The target, a recombinase from Eubacteriales: MSESIKAWAYSRIDAPEDSHGSLKHQDQQLCEYAEKMGFEVVGHSQDLAAAYSLDRPGLKALTDAVMEGKINSLLVMDSFRISLDLKKTAAYGAFLQSFGVRTYSPDQGMLAELSTLEETMKTGNNIQQTSE

The starting design, a 71-residue minibinder: SKEELEIEFDSLVGVVPRLDAIKEEILDAIAATGLSKEEIDEKNYEVEKEFSKLRAPVTKTMLKIAIRILQ

The predicted pose of the binder on its target:
Amino acid sequence: MSESIKAWAYSRIDAPEDSHGSLKHQDQQLCEYAEKMGFEVVGHSQDLAAAYSLDRPGLKALTDAVMEGKINSLLVMDSFRISLDLKKTAAYGAFLQSFGVRTYSPDQGMLAELSTLEETMKTGNNIQQTSE
Amino acid sequence: SKEELEIEFDSLVGVVPRLDAIKEEILDAIAATGLSKEEIDEKNYEVEKEFSKLRAPVTKTMLKIAIRILQ
């Protein structure tokens, strides 16, 4: 009866190498959360380094899955696994929202702040237009 | 001011590498034990979970500040 929640698990560390299995452990936490919430994990991807860019192979795999309509949920440890660049994180959040993809974190649940970031940008634009 | 918010954001961004450095020291110490690969993996996972909980309030605050900067 419930709608199927099809999730993508995305992991990233800032280091150029993963000496201690940190990517695996991020993915493990994401999968444990998905199991707890009843989400079906349909894909995984990971990236090393490149915290300020959106040009990464693991993120590209995620982006392709979103555009192909394969998922409706993204699992990350936090919003800044996407990018430490404020504008790029906001832009990616808007991209996810436009495809109906909700973002979740094991420690924070649904990342309402990421959705709020997108709405804040819209509200700011509307306020700017209105105040003119 | 936006400049003051950007300074606060950058300060919090800097906290993450310091937490990660402490985590890495702990993981290095675990790797230097005589424990089995499986025992090391279990301990590493527990450390990762503990540091995720430490990191969460930092990243949540960063997101709140980011919203104010982008307004």

The site had a polar side, around target His20, Ser22, His25 and Gln29, and a hydrophobic side, around target Phe80 and Leu86. The binder's second helix spanned both, supported by its first. Structures and outcomes alike came from computation, not measurement. All replacements were made in the binder, each time on the best design so far, called the parent sequence.

## Candidate 1

The p.Asn44Leu/p.Leu63Val variant was predicted to bind less tightly than the starting design and was dropped. Binder Asn44 had hydrogen-bonded to the backbone of target His20, which a leucine side chain cannot do; Leu44 lay against target His25 instead. Binder Val63 still met target Phe80 and Glu113.

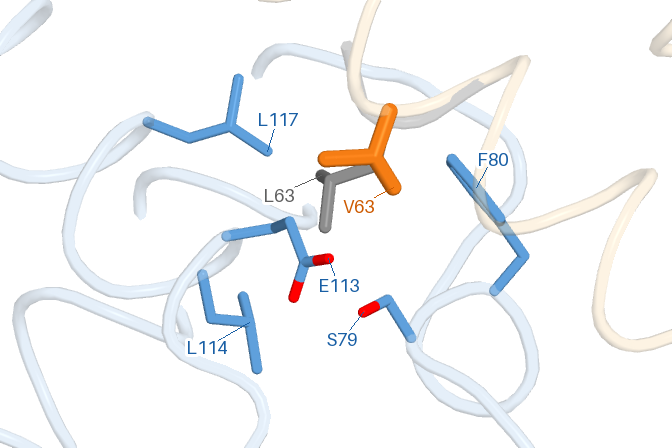
Replacement p.Leu63Val near target Phe80 and Glu113, with the old side chain gray, the new one orange and target residues blue. In every panel, a dashed line is a polar contact in that particular model; the discussion ignores those that don't recur across predictions.

## Candidate 2

For p.Ile67Trp/p.Gln71Asn, the prediction was an improvement, and both replacements were kept. At the end of the second helix, position 67 traded target Thr116 and Leu117 for Leu114, a plausible partner for a broad aromatic ring. Binder residue 71 only grazed the target before and after.

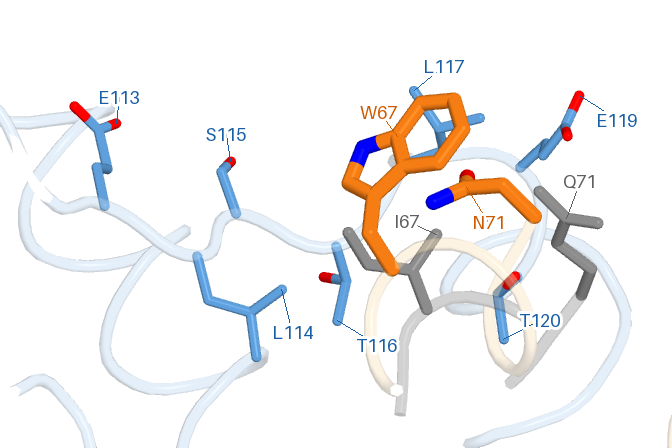
Replacements p.Ile67Trp/p.Gln71Asn near target Leu114, Thr116 and Leu117.

## Candidate 3

The binder was altered by p.Glu24Phe/p.Leu27Phe, and its predicted grip loosened greatly. On the first helix, Phe27 rested on target His20 as leucine had, while Phe24 skimmed target Ser22. These contacts did not explain so large a loss. Neither replacement was kept.

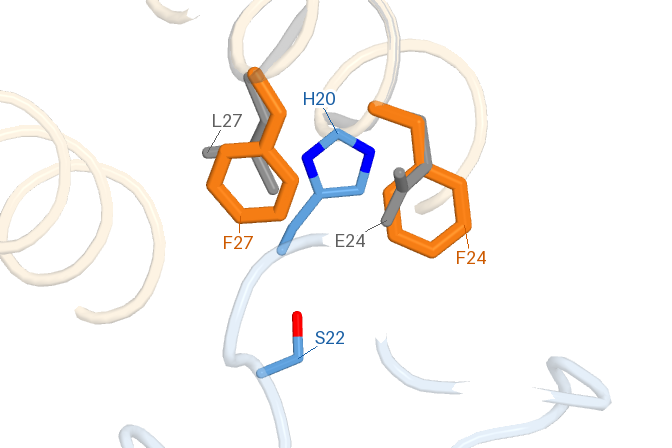
Replacements p.Glu24Phe/p.Leu27Phe beside target His20 and Ser22.

## Candidate 4

In the p.Ile69Val/p.Leu70Asn/p.Asn71Asp variant, predicted recognition of the target was far poorer, and the parent sequence stayed. Binder Ile69 had leaned on target Leu86, with binder Leu70 close by. The variant could not be placed reliably, but a smaller, more polar helix end may have suited this hydrophobic patch badly.

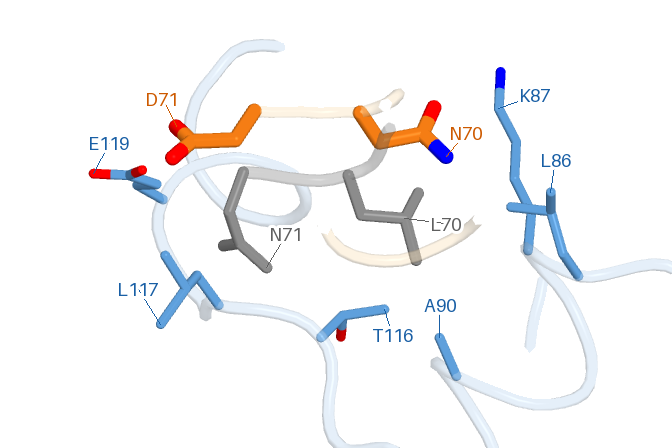
Replacements p.Leu70Asn/p.Asn71Asp, overlaid on the parent's pose near target Leu86, Ala90 and Leu117.

## Candidate 5

The p.Glu25Lys/p.Trp67Ile variant was expected to bind less tightly than the parent sequence and was discarded. Binder position 25 had no lasting contact either way, while position 67 moved from target Leu114 to Thr116. Losing the packing on that leucine may have been the cost.

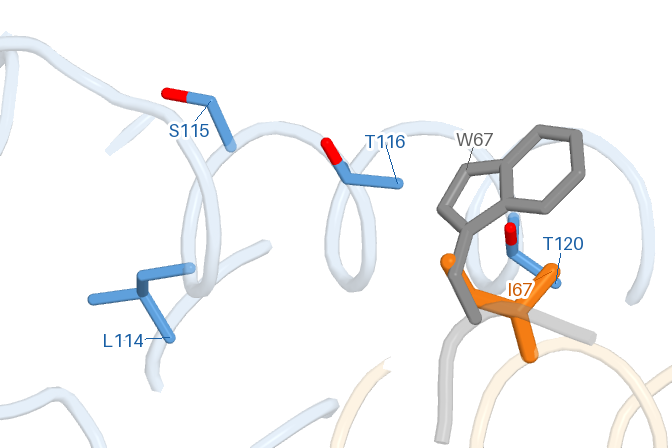
Replacement p.Trp67Ile near target Leu114 and Thr116.

## Candidate 6

The computed result for p.Thr61Ala/p.Leu63Gln/p.Trp67Ile was an improvement, making it the parent sequence. Binder Leu63 had sat against target Phe80 and Leu114. Glutamine kept the leucine contact and added hydrogen bonds to target Ser79 and the backbone of target Ala112. Binder Ala61 made no steady contact and Ile67 only faint ones, so an amide reaching polar groups beside the hydrophobic patch was the likeliest explanation, though it was never tested alone.

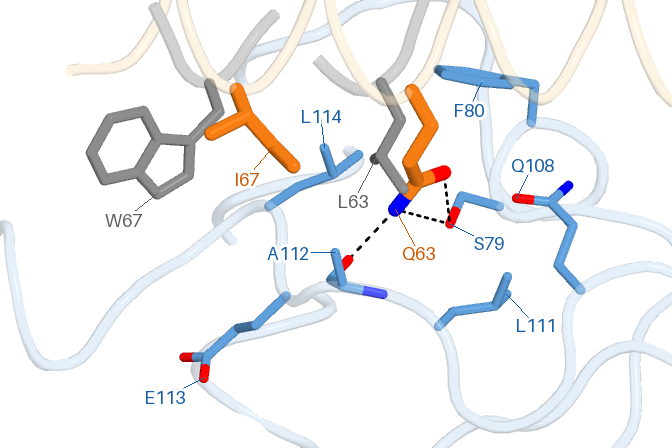
Replacements p.Leu63Gln/p.Trp67Ile near target Ser79, Ala112 and Leu114.

## Candidate 7

With p.Pro17Ala/p.Lys37Glu, the binder's modelled grip tightened, and both replacements were carried forward. Neither position steadily touched the target. Elsewhere, binder Ala66 gained contact with target Phe80, and binder Arg55 formed a salt bridge with target Asp78 while nearing the like-charged target Arg81. Removing a proline may have steadied the first helix, but any effect appeared indirect.

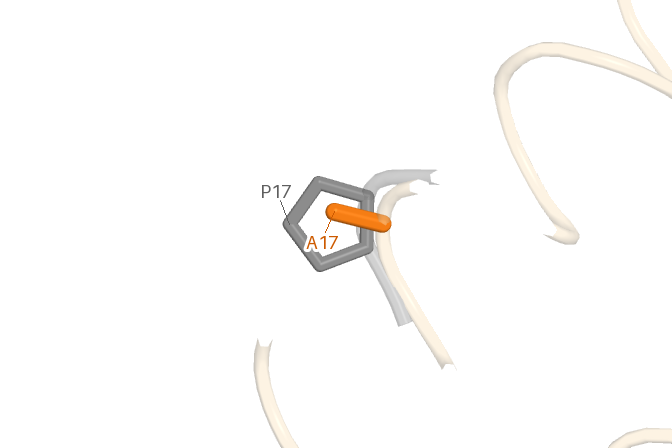
Replacement p.Pro17Ala, with no target residue near enough to draw.

## Candidate 8

In the p.Ala31Gln/p.Glu48Pro variant, computed recognition was far poorer, with no dependable pose, and it was dropped. Binder Ala31 had only brushed target His20, but binder Glu48 had hydrogen-bonded to target Ser22 and lain against target His25. Proline would remove that bond and could distort the second helix.

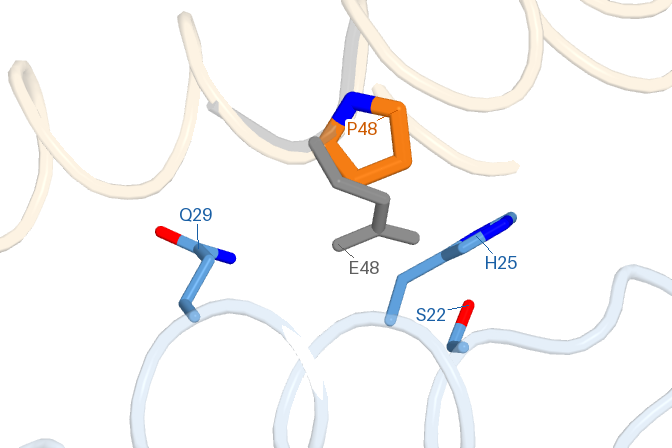
Replacement p.Glu48Pro, overlaid on the parent's pose near target Ser22 and His25.

## Candidate 9

The p.Ile67Ala/p.Ile69Leu variant was predicted to bind about as tightly as the parent sequence, which stayed. Binder Ala67 nearly lost touch with target Leu114, while binder Leu69 preserved the contact with target Leu86. Bulk at position 67 seemed dispensable here, perhaps because neighbouring binder residues also covered target Leu114.

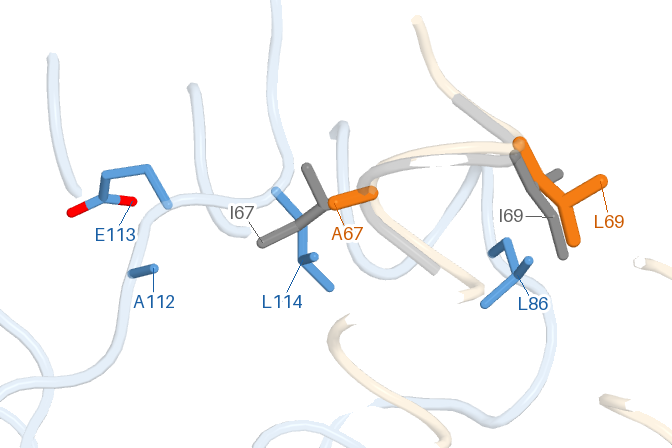
Replacements p.Ile67Ala/p.Ile69Leu near target Leu86 and Leu114.

## Candidate 10

For p.Glu24Ile/p.Ala56Ile, the prediction was a neutral change, and it was not adopted. Binder position 24 remained at the fringe, and Ile56 met target Asp107 as alanine had. Extra hydrocarbon probably had little to offer a carboxylate.

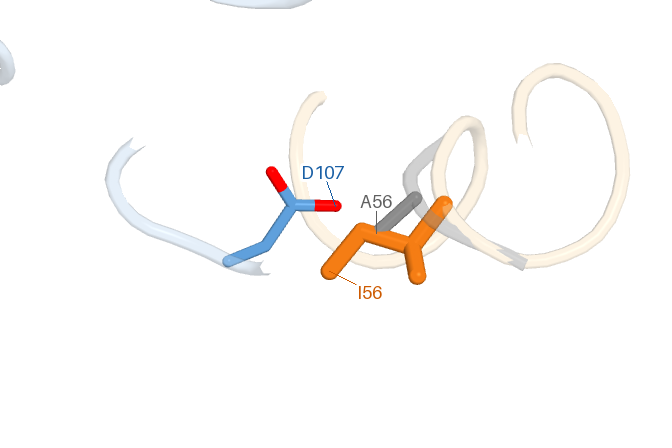
Replacement p.Ala56Ile beside target Asp107.

## Candidate 11

The binder was altered by p.Glu24Asp/p.Glu48Lys, and its predicted grip weakened sharply, leaving no trustworthy pose. Binder Glu24 had been marginal, so suspicion fell on the charge reversal at position 48. Lysine cannot accept a hydrogen bond from target Ser22 as glutamate can. The parent sequence was retained.

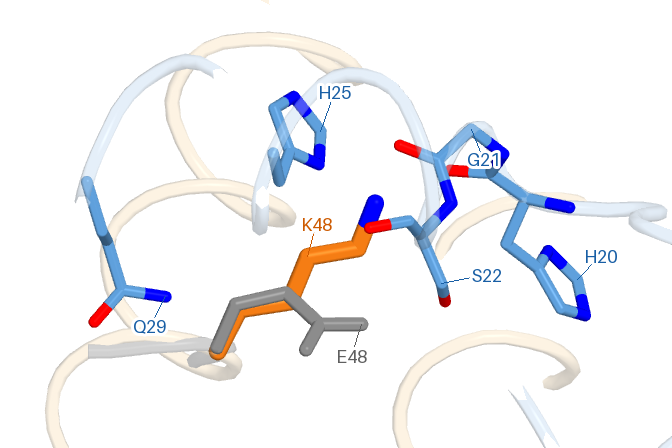
Replacement p.Glu48Lys, overlaid on the parent's pose near target Ser22 and His25.

## Candidate 12

In the p.Tyr45Lys/p.Ala56Asn variant, modelled recognition was poorer than in the parent sequence, which stayed. Binder Tyr45 had stretched across target His25, Gln28, Gln29 and Glu32, hydrogen-bonding to the last. Lysine kept only the histidine contact. A new hydrogen bond from binder Asn56 to target Asp107 apparently could not make up for the ring.

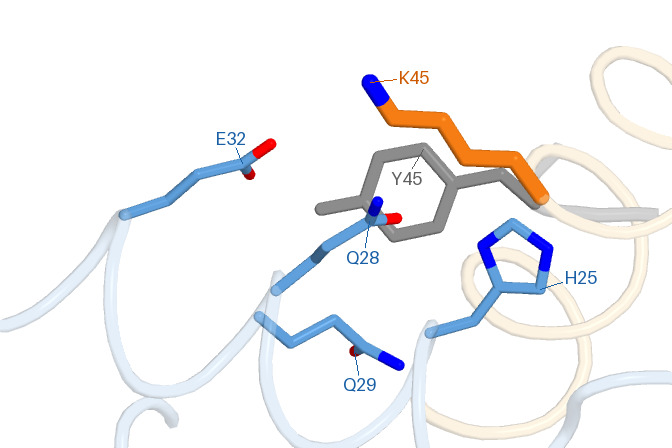
Replacement p.Tyr45Lys against target His25, Gln28, Gln29 and Glu32.

## Candidate 13

The p.Asn44Ser/p.Ile67Trp variant was expected to bind about as tightly as the parent sequence and was not kept. The shorter binder Ser44 lost the bond to the backbone of target His20, while binder Trp67 reached target Thr116 as well as Leu114. The salt bridge of binder Arg55 disappeared, and binder Glu24 gained a hydrogen bond to target His20. Gains and losses may have cancelled.

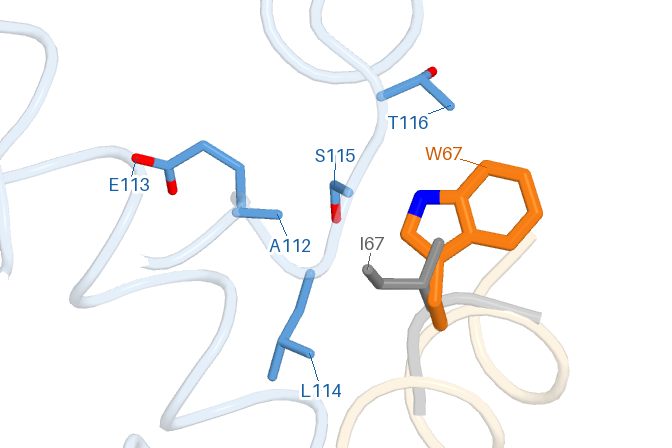
Replacement p.Ile67Trp near target Leu114 and Thr116.

## Candidate 14

The computed result for p.Phe9Met/p.Val13Thr/p.Ala31Leu was a large setback, and it was discarded. Binder Phe9 had nestled against target Phe80 and Leu86, and binder Val13 against target Leu84. None of the new side chains held a steady contact, and binder Gln63 rearranged its hydrogen bonds. The first helix had probably lost its hydrophobic foothold.

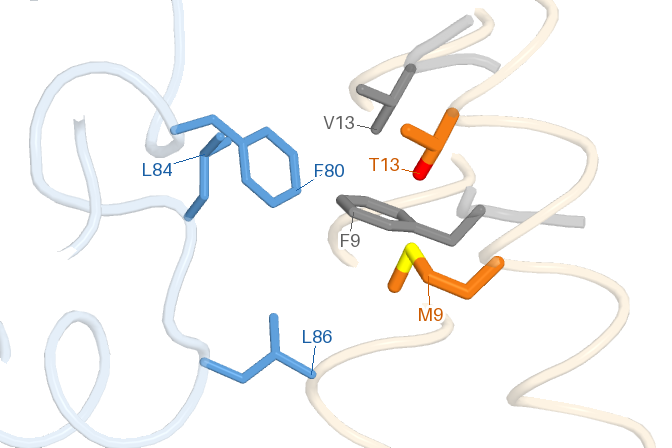
Replacements p.Phe9Met/p.Val13Thr near target Phe80, Leu84 and Leu86.

## Candidate 15

With p.Asp20Gln/p.Glu24Asp/p.Glu48Lys, the binder's modelled grip became far looser, and the parent sequence stood. Neutralising binder Asp20 might have eased repulsion from target Asp14, but no reliable pose emerged. As in candidate 11, losing the glutamate that bonded to target Ser22 was the probable cause.

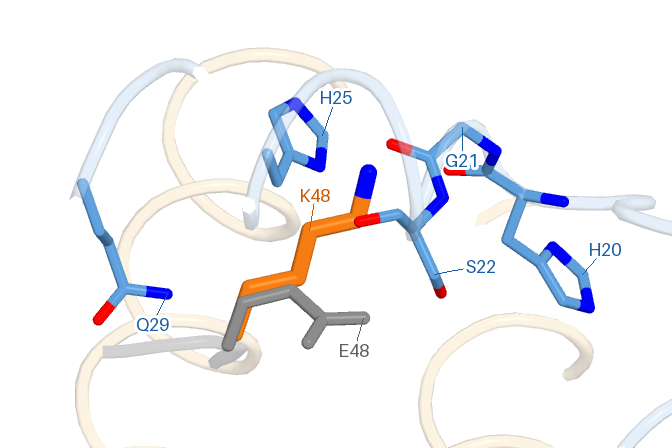
Replacement p.Glu48Lys, laid onto the parent's pose beside target His20, Ser22 and His25.

## Candidate 16

In the p.Ala31Glu/p.Asn44Leu variant, predicted recognition roughly equalled that of the parent sequence, which stayed. Binder Leu44 again exchanged the bond to the backbone of target His20 for contact with target His25. This time binder Glu31 reached target His20 and hydrogen-bonded to it, possibly compensating.

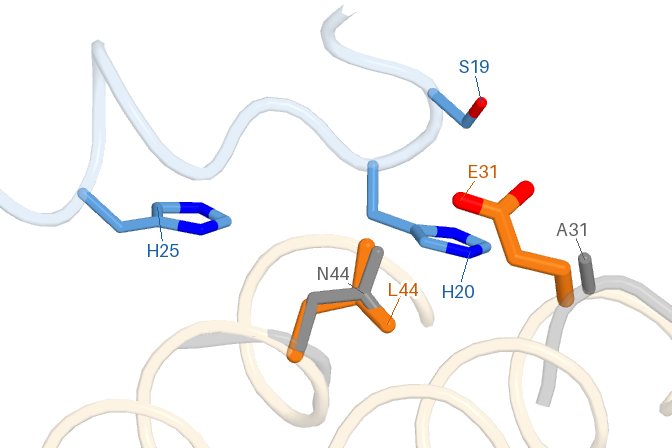
Replacements p.Ala31Glu/p.Asn44Leu near target His20 and His25.

## Candidate 17

The p.Glu24Asp/p.Leu70Ser variant was predicted to bind about as tightly as the parent sequence and was not adopted. Binder Ser70 kept target Leu114 but let go of target Leu86, and binder Arg55 lost its salt bridge. Binder Asp24 stayed peripheral, and its tolerance here pointed further to position 48 in candidates 11 and 15.

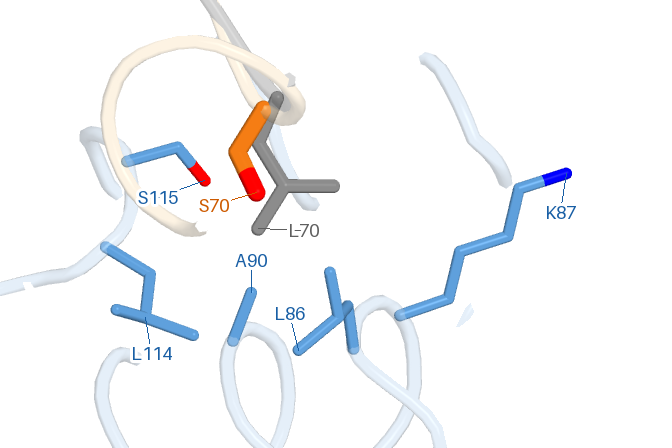
Replacement p.Leu70Ser near target Leu86 and Leu114.

## The resulting design

Candidate 7 was the best overall, predicted to be far better than the start. It carried p.Pro17Ala/p.Lys37Glu/p.Thr61Ala/p.Leu63Gln/p.Gln71Asn, and its interface was modelled with confidence.

Final sequence: SKEELEIEFDSLVGVVARLDAIKEEILDAIAATGLSEEEIDEKNYEVEKEFSKLRAPVTKAMQKIAIRILN

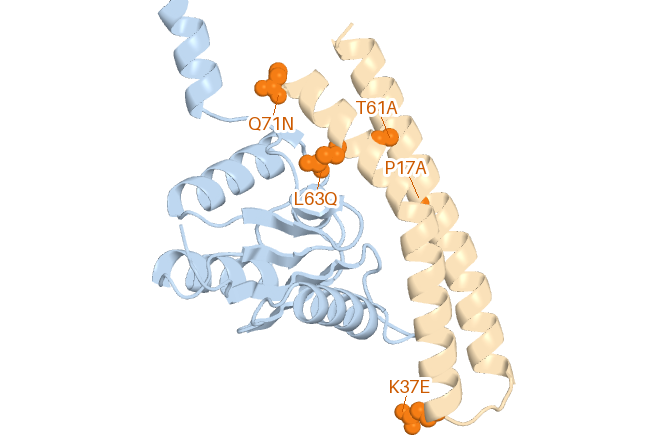
The final complex, with the target pale blue, the binder pale orange and side chains that differ from the start as orange spheres.

On the polar side, the predictions favored a binder with glutamate at 48 for target Ser22, tyrosine at 45 along the target helix, and hydrogen-bonding partners for target His20. On the hydrophobic side, they favored phenylalanine at 9, valine at 13 and isoleucine or leucine at 69, facing target Phe80, Leu84 and Leu86. At that patch's edge they favored glutamine at 63, which combined packing with hydrogen bonds. These preferences were inferred from replacements made in groups.

Binder positions 67 and 70 tolerated smaller residues in the final background. The changes to avoid, by these predictions, were proline or lysine at 48, lysine at 45, paired phenylalanines at 24 and 27, loss of the first helix's hydrophobic contacts, and trimming position 69 while making the residues after it more polar.